# Reading a Designed Interface: A Minibinder on a Clostridial DUF1667 Domain

## The starting design on its target

The target was a DUF1667 domain-containing protein from Clostridia, and the binder was a 64-residue minibinder. Every structure and every binding effect described here was computed; none was measured in the laboratory.

Target sequence: MQTTKVTCVICPVGCEIEVDHELVNGVETVKEVRNNKCPRGLKYASAEVVNPERVLTSTVRINGGEFARIPVKSEKPVPKSSLFECMKQIRQITVTSPVKMGDVIIPNVAGTGINIIATHNG

Starting binder sequence: QRWDFVFTNSDGIKLYVNSDGYMYIELADGTRKPVSSGKFNKEVSDALAEIVNKYDLTDTEILN

The two are predicted to dock like this:
């Protein structure tokens, strides 16, 4: 049994939520959640313990334009466990100007089913 | 705020970013300045592009 503290980012209150969890057959299983002020905080903290996700933010190299690098992000949250492989694929890419905001830079990054898109023209 | 990523250069300049688009820059002298206080939009993306290229922030690290 482990207790993890998670600061809820769903609302300005910033609840310090405590999640009791343990591995059951290799799967993180939530046993109890405390100090949440609302149902959304309970769901948020549980998900953060079991399968955290992030909107990935990074940059790619670009040739032929004003910038040496342009910002990119994942179109949707990716599993935190995939972030290293996602970053590795992004670091291996160099794009050629012009690039438009919204262009898919890497389709299906790291097998997640989620695209990396440009967030700035280049 | 939880910070998920940091972009750095060899001069010790750091740009902290989270999944919600909040950004802070820490200058080499330790001065910290907010860069963004909102969700990803064009203004956030413009700021990120400007800062990354102005300070040559080529290294990226996963924090949380």
């Amino acid at each position: 049994m482990q207790t993890t503290k998670v600061t809820c980012v769903i609302c300005p209150v910033g609840c310090e939520i405590e999640v009791d969890h343990e591995l059951v057959n290799g799967v993180e299983t939530v046993k109890e959640v405390r100090n949440n002020k609302c149902p959304r905080g309970l769901k948020y903290a549980s998900a953060e313990v079991v399968n955290p996700e992030r909107v990935l933010t990074s940059t790619v190299r670009i040739n032929g334009g004003e910038f040496a690098r342009i910002p990119v992000k994942s179109e949707k949250p990716v599993p935190k466990s995939s972030l290293f492989e996602c970053m590795k694929q992004i670091r291996q890419i160099t794009v050629t100007s012009p690039v438009k905001m919204g262009d898919v830079i890497i389709p299906n990054v790291a097998g997640t089913g989620i695209n990396i898109i440009a967030t700035h023209n280049g | 705020q939880r910070w998920d990523f940091v972009f750095t250069n060899s001069d010790g300049i750091k740009l902290y970013v989270n999944s919600d688009g909040y950004m802070y820059i820490e200058l080499a002298d330790g001065t910290r300045k907010p860069v963004s206080s909102g969700k990803f939009n064009k203004e956030v993306s413009d700021a990120l592009a400007e800062i990354v290229n102005k300070y040559d922030l080529t290294d990226t690290e996963i924090l949380n």

The binder met the target along three surfaces. Its first strand lay over a mostly nonpolar area: the binder's Phe5 packed against the target's Val55, Leu56, Leu83 and Met87, while Phe7 covered Thr57, Ser58 and Thr59. Nearby, the binder's Arg2 and Asp4 formed salt bridges with the target's Glu48 and Arg54, and the side chain of Ser19 hydrogen-bonded to the backbone of Val55.

The binder's helix formed the second surface. Leu48 and Ala49 rested on the target's Pro71, Asp46 hydrogen-bonded to His120, and Asn53 hydrogen-bonded to the backbone of Ala68 and Arg69. The binder's last strand completed the interface, with Thr60 and Ile62 against the target's Met87.

In what follows, each mutant is compared with the parent sequence, meaning the best design up to that point.

## The first strand and the loop beside it

The first mutant carried F5M, in the middle of the binder's first strand. It was predicted to weaken binding, so the parent sequence stayed as it was. Phe5 had packed on the target's Val55, Leu56, Leu83 and Met87; Met5 kept only Leu56 and Met87. Asp4 and Phe40 of the binder also lost packing, on Arg54 and Thr57. Methionine is nonpolar but has no aromatic ring, which may be why it covered less of this surface.

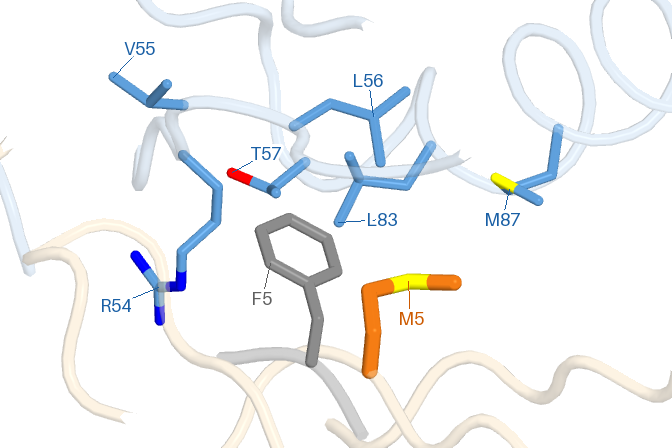
Close-up of F5M, with the old side chain in gray, the new one in orange and the target's Arg54, Val55, Leu56, Thr57, Leu83 and Met87 in blue. In every panel, a dashed line is a polar contact in that particular model; the description keeps to bonds found in a majority of the models.

Next came S19E, in a binder loop, together with L48V, on the helix. This pair was predicted to weaken binding greatly, and neither edit was kept. Ser19 had hydrogen-bonded to the backbone of the target's Val55 and packed on it; Glu19 kept only the packing. Val48 still touched Pro71, as Leu48 had. The lost hydrogen bond probably contributed, though the pair cannot be separated.

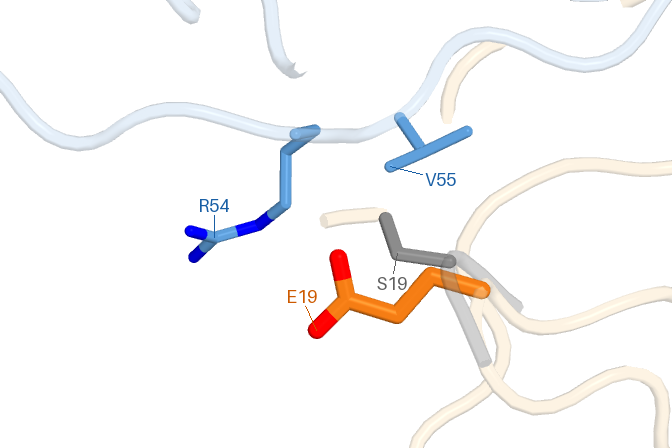
Close-up of S19E beside the target's Arg54 and Val55.

Another mutant joined D4S to F5R, neighbors on the first strand. Binding was predicted to weaken greatly, and the parent sequence was retained. Asp4 had paired with the target's Arg54, and Phe5 had packed among nonpolar residues. The model could not place this mutant reliably, so its new contacts cannot be read. Serine has no charge to offer Arg54, and arginine brings a charge to a nonpolar site; either change may have hurt.

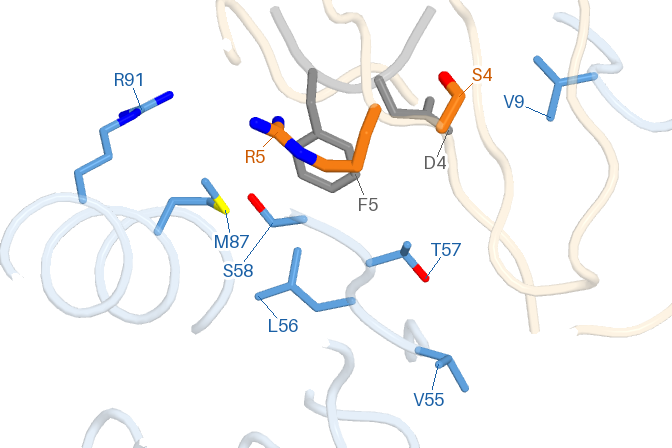
Close-up of D4S and F5R, with the target's Val9, Val55, Leu56, Thr57, Ser58, Met87 and Arg91.

F5I was then combined with A49F, on the helix. The model again predicted much weaker binding, and the parent sequence did not change. Ala49 had packed on the target's Pro71 and His120, while Phe5 held its usual nonpolar neighbors. No trustworthy arrangement emerged for either new side chain. Isoleucine is smaller than phenylalanine and not aromatic, so it may have filled the Phe5 site poorly, but the share due to A49F is unknown.

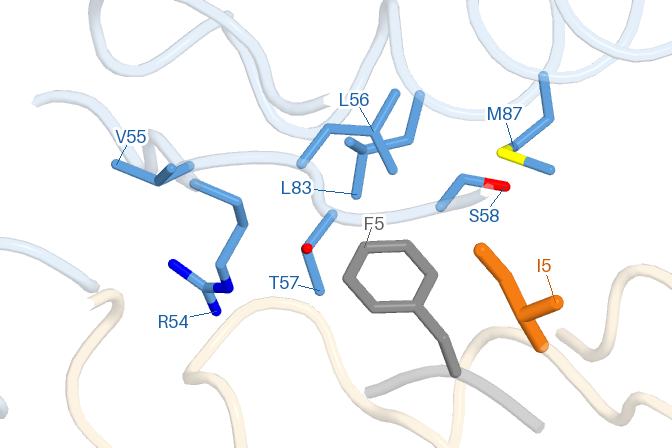
Close-up of F5I near the target's Arg54, Val55, Leu56, Thr57, Ser58, Leu83 and Met87.

The following mutant held S19Y and L57K, the second in the loop before the binder's last strand. It was predicted to weaken binding greatly, so both edits were dropped. Ser19 had made its hydrogen bond to the backbone of Val55, whereas Leu57 had come only marginally close to the target's Arg69. The predicted complex was too uncertain to show what replaced them. Lysine and Arg69 are both positively charged, so repulsion was one possible cause.

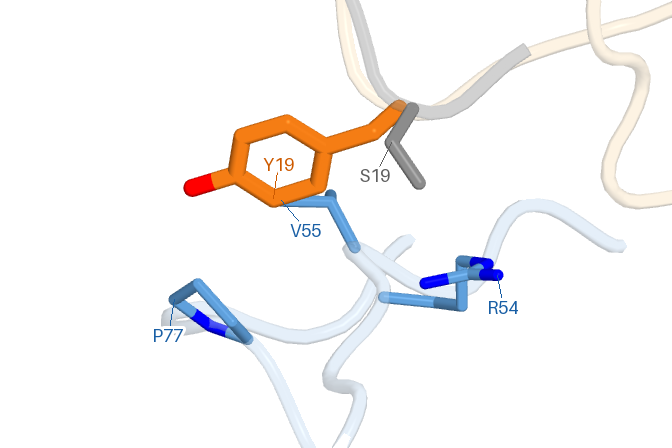
Close-up of S19Y, laid onto the earlier design's pose, with the target's Arg54, Val55 and Pro77.

F7R, on the first strand, was paired with N64Y, at the binder's final residue. The pair was expected to bind far more weakly than the parent sequence, which was kept. Phe7 had packed on the target's Thr57, Ser58 and Thr59, and the backbone of Asn64 had hydrogen-bonded to Arg54. The mutant's own contacts could not be resolved with confidence. Arginine's charge was probably a poor substitute for a nonpolar ring, although N64Y may have played a part.

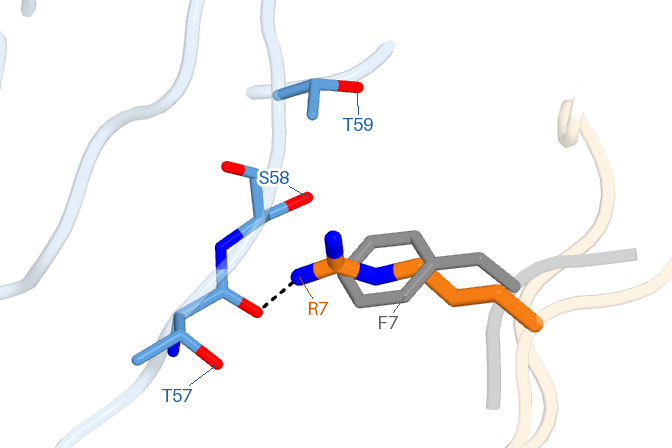
Close-up of F7R over the target's Thr57, Ser58 and Thr59.

In the next mutant, F5W accompanied N53I, on the helix. A large predicted loss of binding followed, and the parent sequence carried on unchanged. Asn53 had packed on the target's Phe67 and hydrogen-bonded to the backbone of Ala68 and Arg69. The model offered no dependable view of the new interface. Isoleucine's side chain cannot form hydrogen bonds, which may explain part of the loss; the larger tryptophan may also have fitted badly.

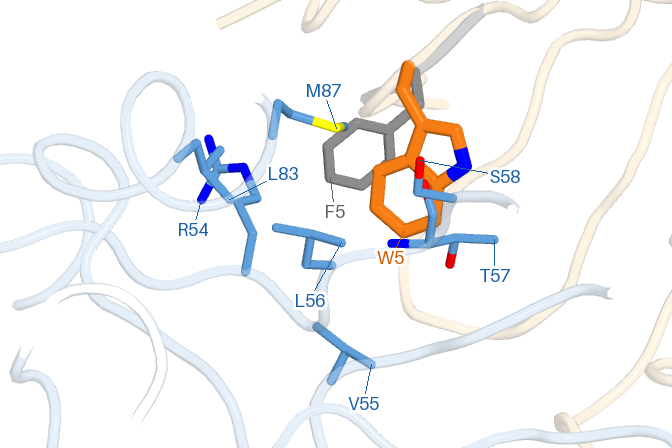
Close-up of F5W, laid onto the earlier design's pose, with the target's Arg54, Val55, Leu56, Thr57, Ser58, Leu83 and Met87.

S19Y was then tested alone. It was predicted to weaken binding, though less severely than when L57K came with it, and the parent sequence remained in place. Tyr19 packed on the target's Arg54 and Val55 but lost serine's hydrogen bond to the Val55 backbone. Asp4 no longer packed on Arg54, and Phe5 lost Val55 and Leu83. The much bulkier tyrosine probably disturbed its neighbors.

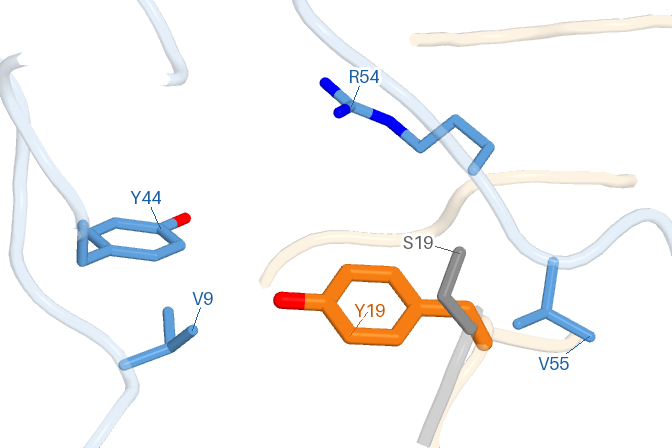
Close-up of S19Y with the target's Val9, Tyr44, Arg54 and Val55.

## The helix over Pro71 and the strand beside it

L48V returned, this time with L57F. The combination was predicted to weaken binding, and neither edit was carried forward. Val48 still packed on the target's Pro71, and Phe57, like Leu57, made only slight contact with Arg69. These local contacts do not explain the result, but the binder as a whole shifted on the target, which may have mattered more.

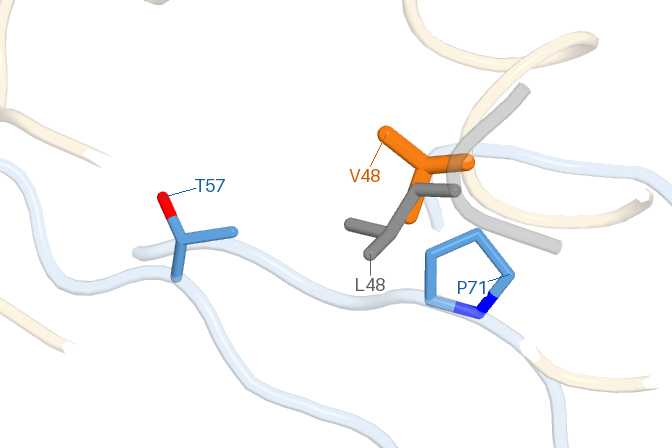
Close-up of L48V near the target's Thr57 and Pro71.

The next mutant contained D20E, in the loop after Ser19, and L48M, on the helix. It was predicted to strengthen binding, so both edits entered the parent sequence. Leu48 had packed on the target's Pro71 alone; Met48 touched Pro71 and Thr57, while Phe40 gave up its own contact with Thr57. Residue 20 stayed at the margin of Val9 and kept its negative charge. Methionine's longer side chain probably helped, but D20E was never tested apart from it.

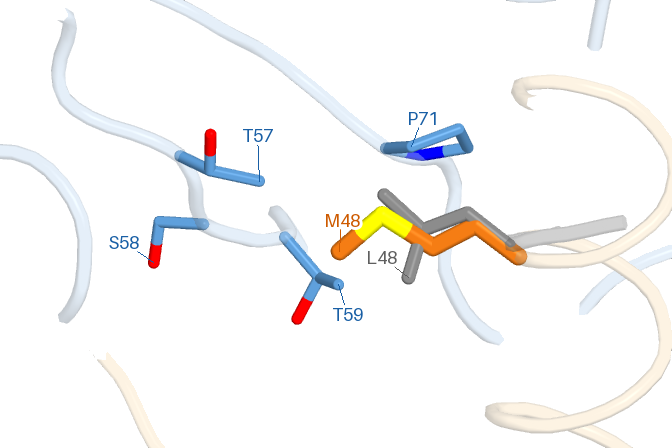
Close-up of L48M with the target's Thr57, Ser58, Thr59 and Pro71.

F7I followed as a single edit on the first strand. It was predicted to strengthen binding, and Ile7 became part of the parent sequence. Phe7 had by then packed on the target's Thr57 and Ser58; Ile7 reached Thr59 as well. The backbone of Leu57 gained hydrogen bonds to Thr59 and Arg69, and Phe5 exchanged Met87 for Arg54. Arg2 lost its packing on Arg54. A smaller nonpolar side chain seemingly suited this patch better than a large ring.

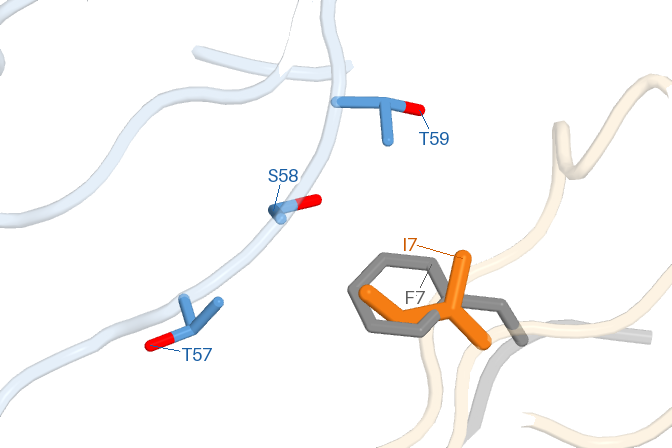
Close-up of F7I against the target's Thr57, Ser58 and Thr59.

Two helix edits were then made together, D46Q and A49H. Predicted binding was about the same, and the parent sequence was left as it was. Gln46 kept the hydrogen bond to the target's His120 but lost the packing on it. His49 added contact with Phe67 and its own hydrogen bond to His120, beyond alanine's packing on Pro71 and His120. These gains and losses may simply have balanced.

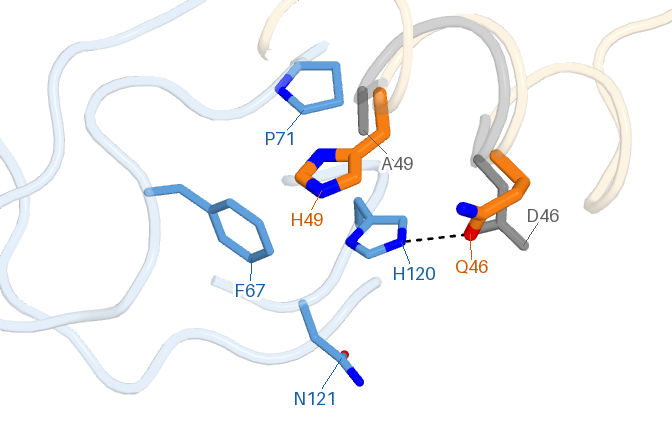
Close-up of D46Q and A49H near the target's Phe67, Pro71, His120 and Asn121.

## The last strand and the helix facing Arg69

T58D and T60P both fell on the binder's last strand. The mutant was predicted to weaken binding, and the threonines stayed. Asp58 gained a salt bridge with the target's Arg69, as did the binder's Asp56. Thr60, however, had hydrogen-bonded to Ser58 and, through its backbone, to Arg91; Pro60 kept only packing on Met87. Proline lacks threonine's hydroxyl, and the lost hydrogen bonds probably outweighed the added charge pairs.

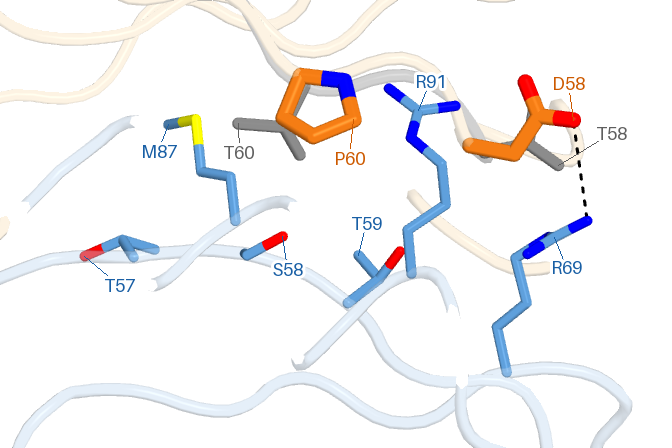
Close-up of T58D and T60P with the target's Thr57, Ser58, Thr59, Arg69, Met87 and Arg91.

V52T, on the helix, came with L57I, in the loop that follows. Binding was predicted to weaken, and the parent sequence kept Val52 and Leu57. Val52 had packed on the target's Thr59 and Arg69, but Thr52 held only Thr59. The backbone of residue 57 lost its hydrogen bonds to the same two residues. Asp59 gained a salt bridge with Arg91, apparently too little to compensate. Which edit did more harm is unknown.

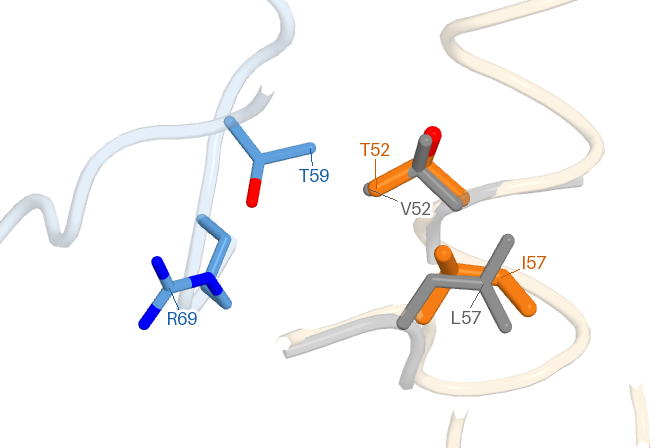
Close-up of V52T and L57I beside the target's Thr59 and Arg69.

## The first strand once more

W3Y and N9S lay near the two ends of the first strand. Together they were predicted to strengthen binding, and both joined the parent sequence. Neither position touched the target steadily before or after. Elsewhere, Phe40 moved from the target's Val55 and Lys73 to Thr119, and Ser19 lost its packing on Arg54. These contacts do not explain the gain; an effect within the binder itself is possible but was not shown.

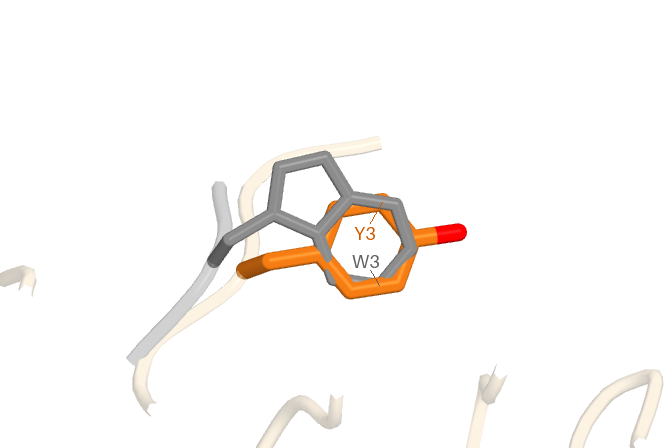
Close-up of W3Y, where no target residue lay close enough to be drawn.

F5P was combined with E20Q. The model predicted much weaker binding, so Phe5 and Glu20 were retained. Phe5 had been packing on the target's Arg54, Leu56 and Leu83, and Glu20 on Val9. No reliable placement was found for the mutant. Proline's side chain is much smaller than phenylalanine's, so it probably left this nonpolar site underfilled; the effect of E20Q remains unclear.

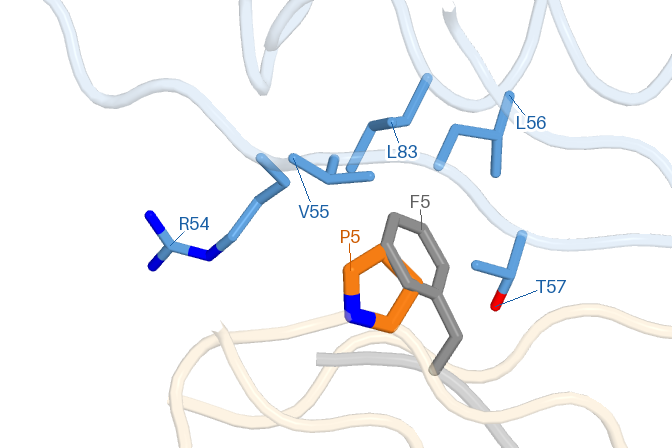
Close-up of F5P with the target's Arg54, Val55, Leu56, Thr57 and Leu83.

I7H was introduced alongside N53T. This mutant was predicted to weaken binding, and the parent sequence stood. His7 gained a hydrogen bond to the target's Thr57 but lost Ser58 and Thr59. Thr53 still packed on Phe67, without asparagine's hydrogen bonds to the backbone of Ala68 and Arg69. Ser45 and Asp46 also lost theirs, to the Thr119 backbone and His120. A new bond from Gln1 to the Cys11 backbone evidently did not make up for so many losses.

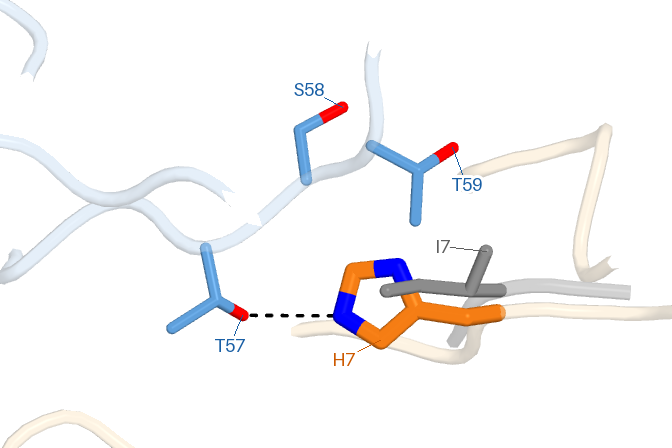
Close-up of I7H with the target's Thr57, Ser58 and Thr59.

I7F, which restored the starting residue, was joined by T60V. Binding was predicted to weaken, and neither edit was adopted. Phe7 again missed the target's Thr59. Val60 kept its packing on Met87 and its backbone hydrogen bond to Arg91, but lost every contact with Ser58. Valine has no hydroxyl, which probably accounts for the missing hydrogen bond, though not necessarily for the whole result.

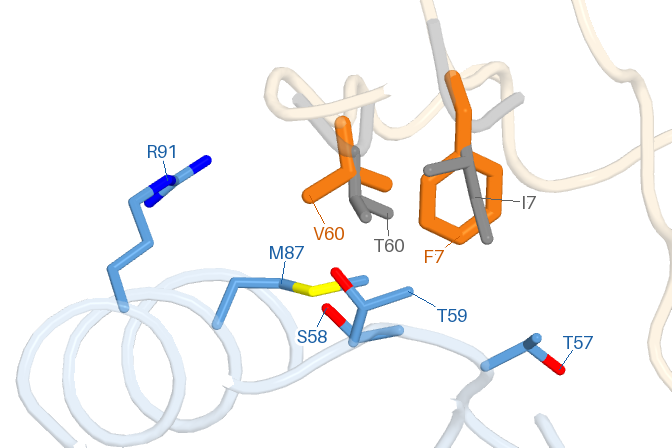
Close-up of I7F and T60V with the target's Thr57, Ser58, Thr59, Met87 and Arg91.

The best design overall was therefore the one that gained W3Y and N9S, on top of D20E, L48M and F7I. It was predicted to bind far more strongly than the starting design.

Final binder sequence: QRYDFVITSSDGIKLYVNSEGYMYIELADGTRKPVSSGKFNKEVSDAMAEIVNKYDLTDTEILN

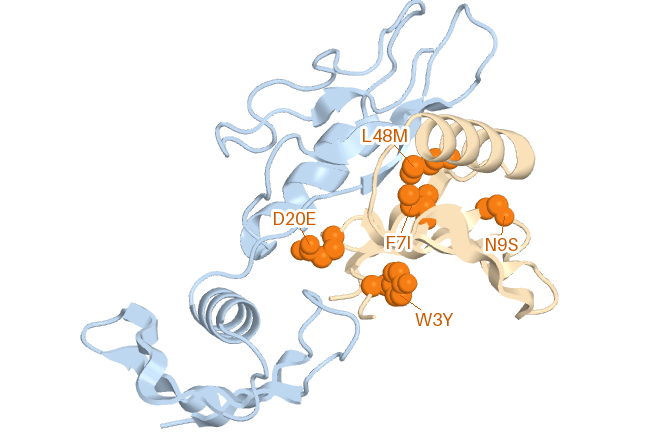
The whole final complex, with the target in pale blue, the binder in pale orange and the side chains that differ from the start as orange spheres.

## What this target wants from a binder

The predictions favored a nonpolar first strand. Position 5 called for phenylalanine against the target's Leu56 and Leu83: methionine alone weakened predicted binding, and arginine, isoleucine, tryptophan and proline all fared much worse, though each came with a second edit. Position 7 favored isoleucine over Thr57, Ser58 and Thr59. Phenylalanine was the weaker choice there, and mutants with arginine or histidine also lost ground.

Around that strand, small and polar details mattered. Position 19 favored serine, which reached the Val55 backbone without bulk. Aspartate at position 4 suited the positive charge of Arg54, although its replacement was tested only together with F5R.

On the helix, methionine at position 48 looked promising over Pro71, with the doubt that D20E came with it. Position 53 favored asparagine for the backbone of Ala68 and Arg69; both replacements were part of weaker pairs. Position 49 seemed to tolerate either alanine or histidine.

Near the end of the chain, the predictions favored valine at position 52, leucine at 57 and threonine at 60, which bonded to Ser58. The evidence for each came from paired edits. The gain seen with Tyr3 and Ser9 had no explanation in the contacts, so it offers no firm rule.

What the predictions advised against was charge at positions 5 and 7, bulk at position 19, and giving up hydrogen bonds at positions 53 and 60 for packing alone.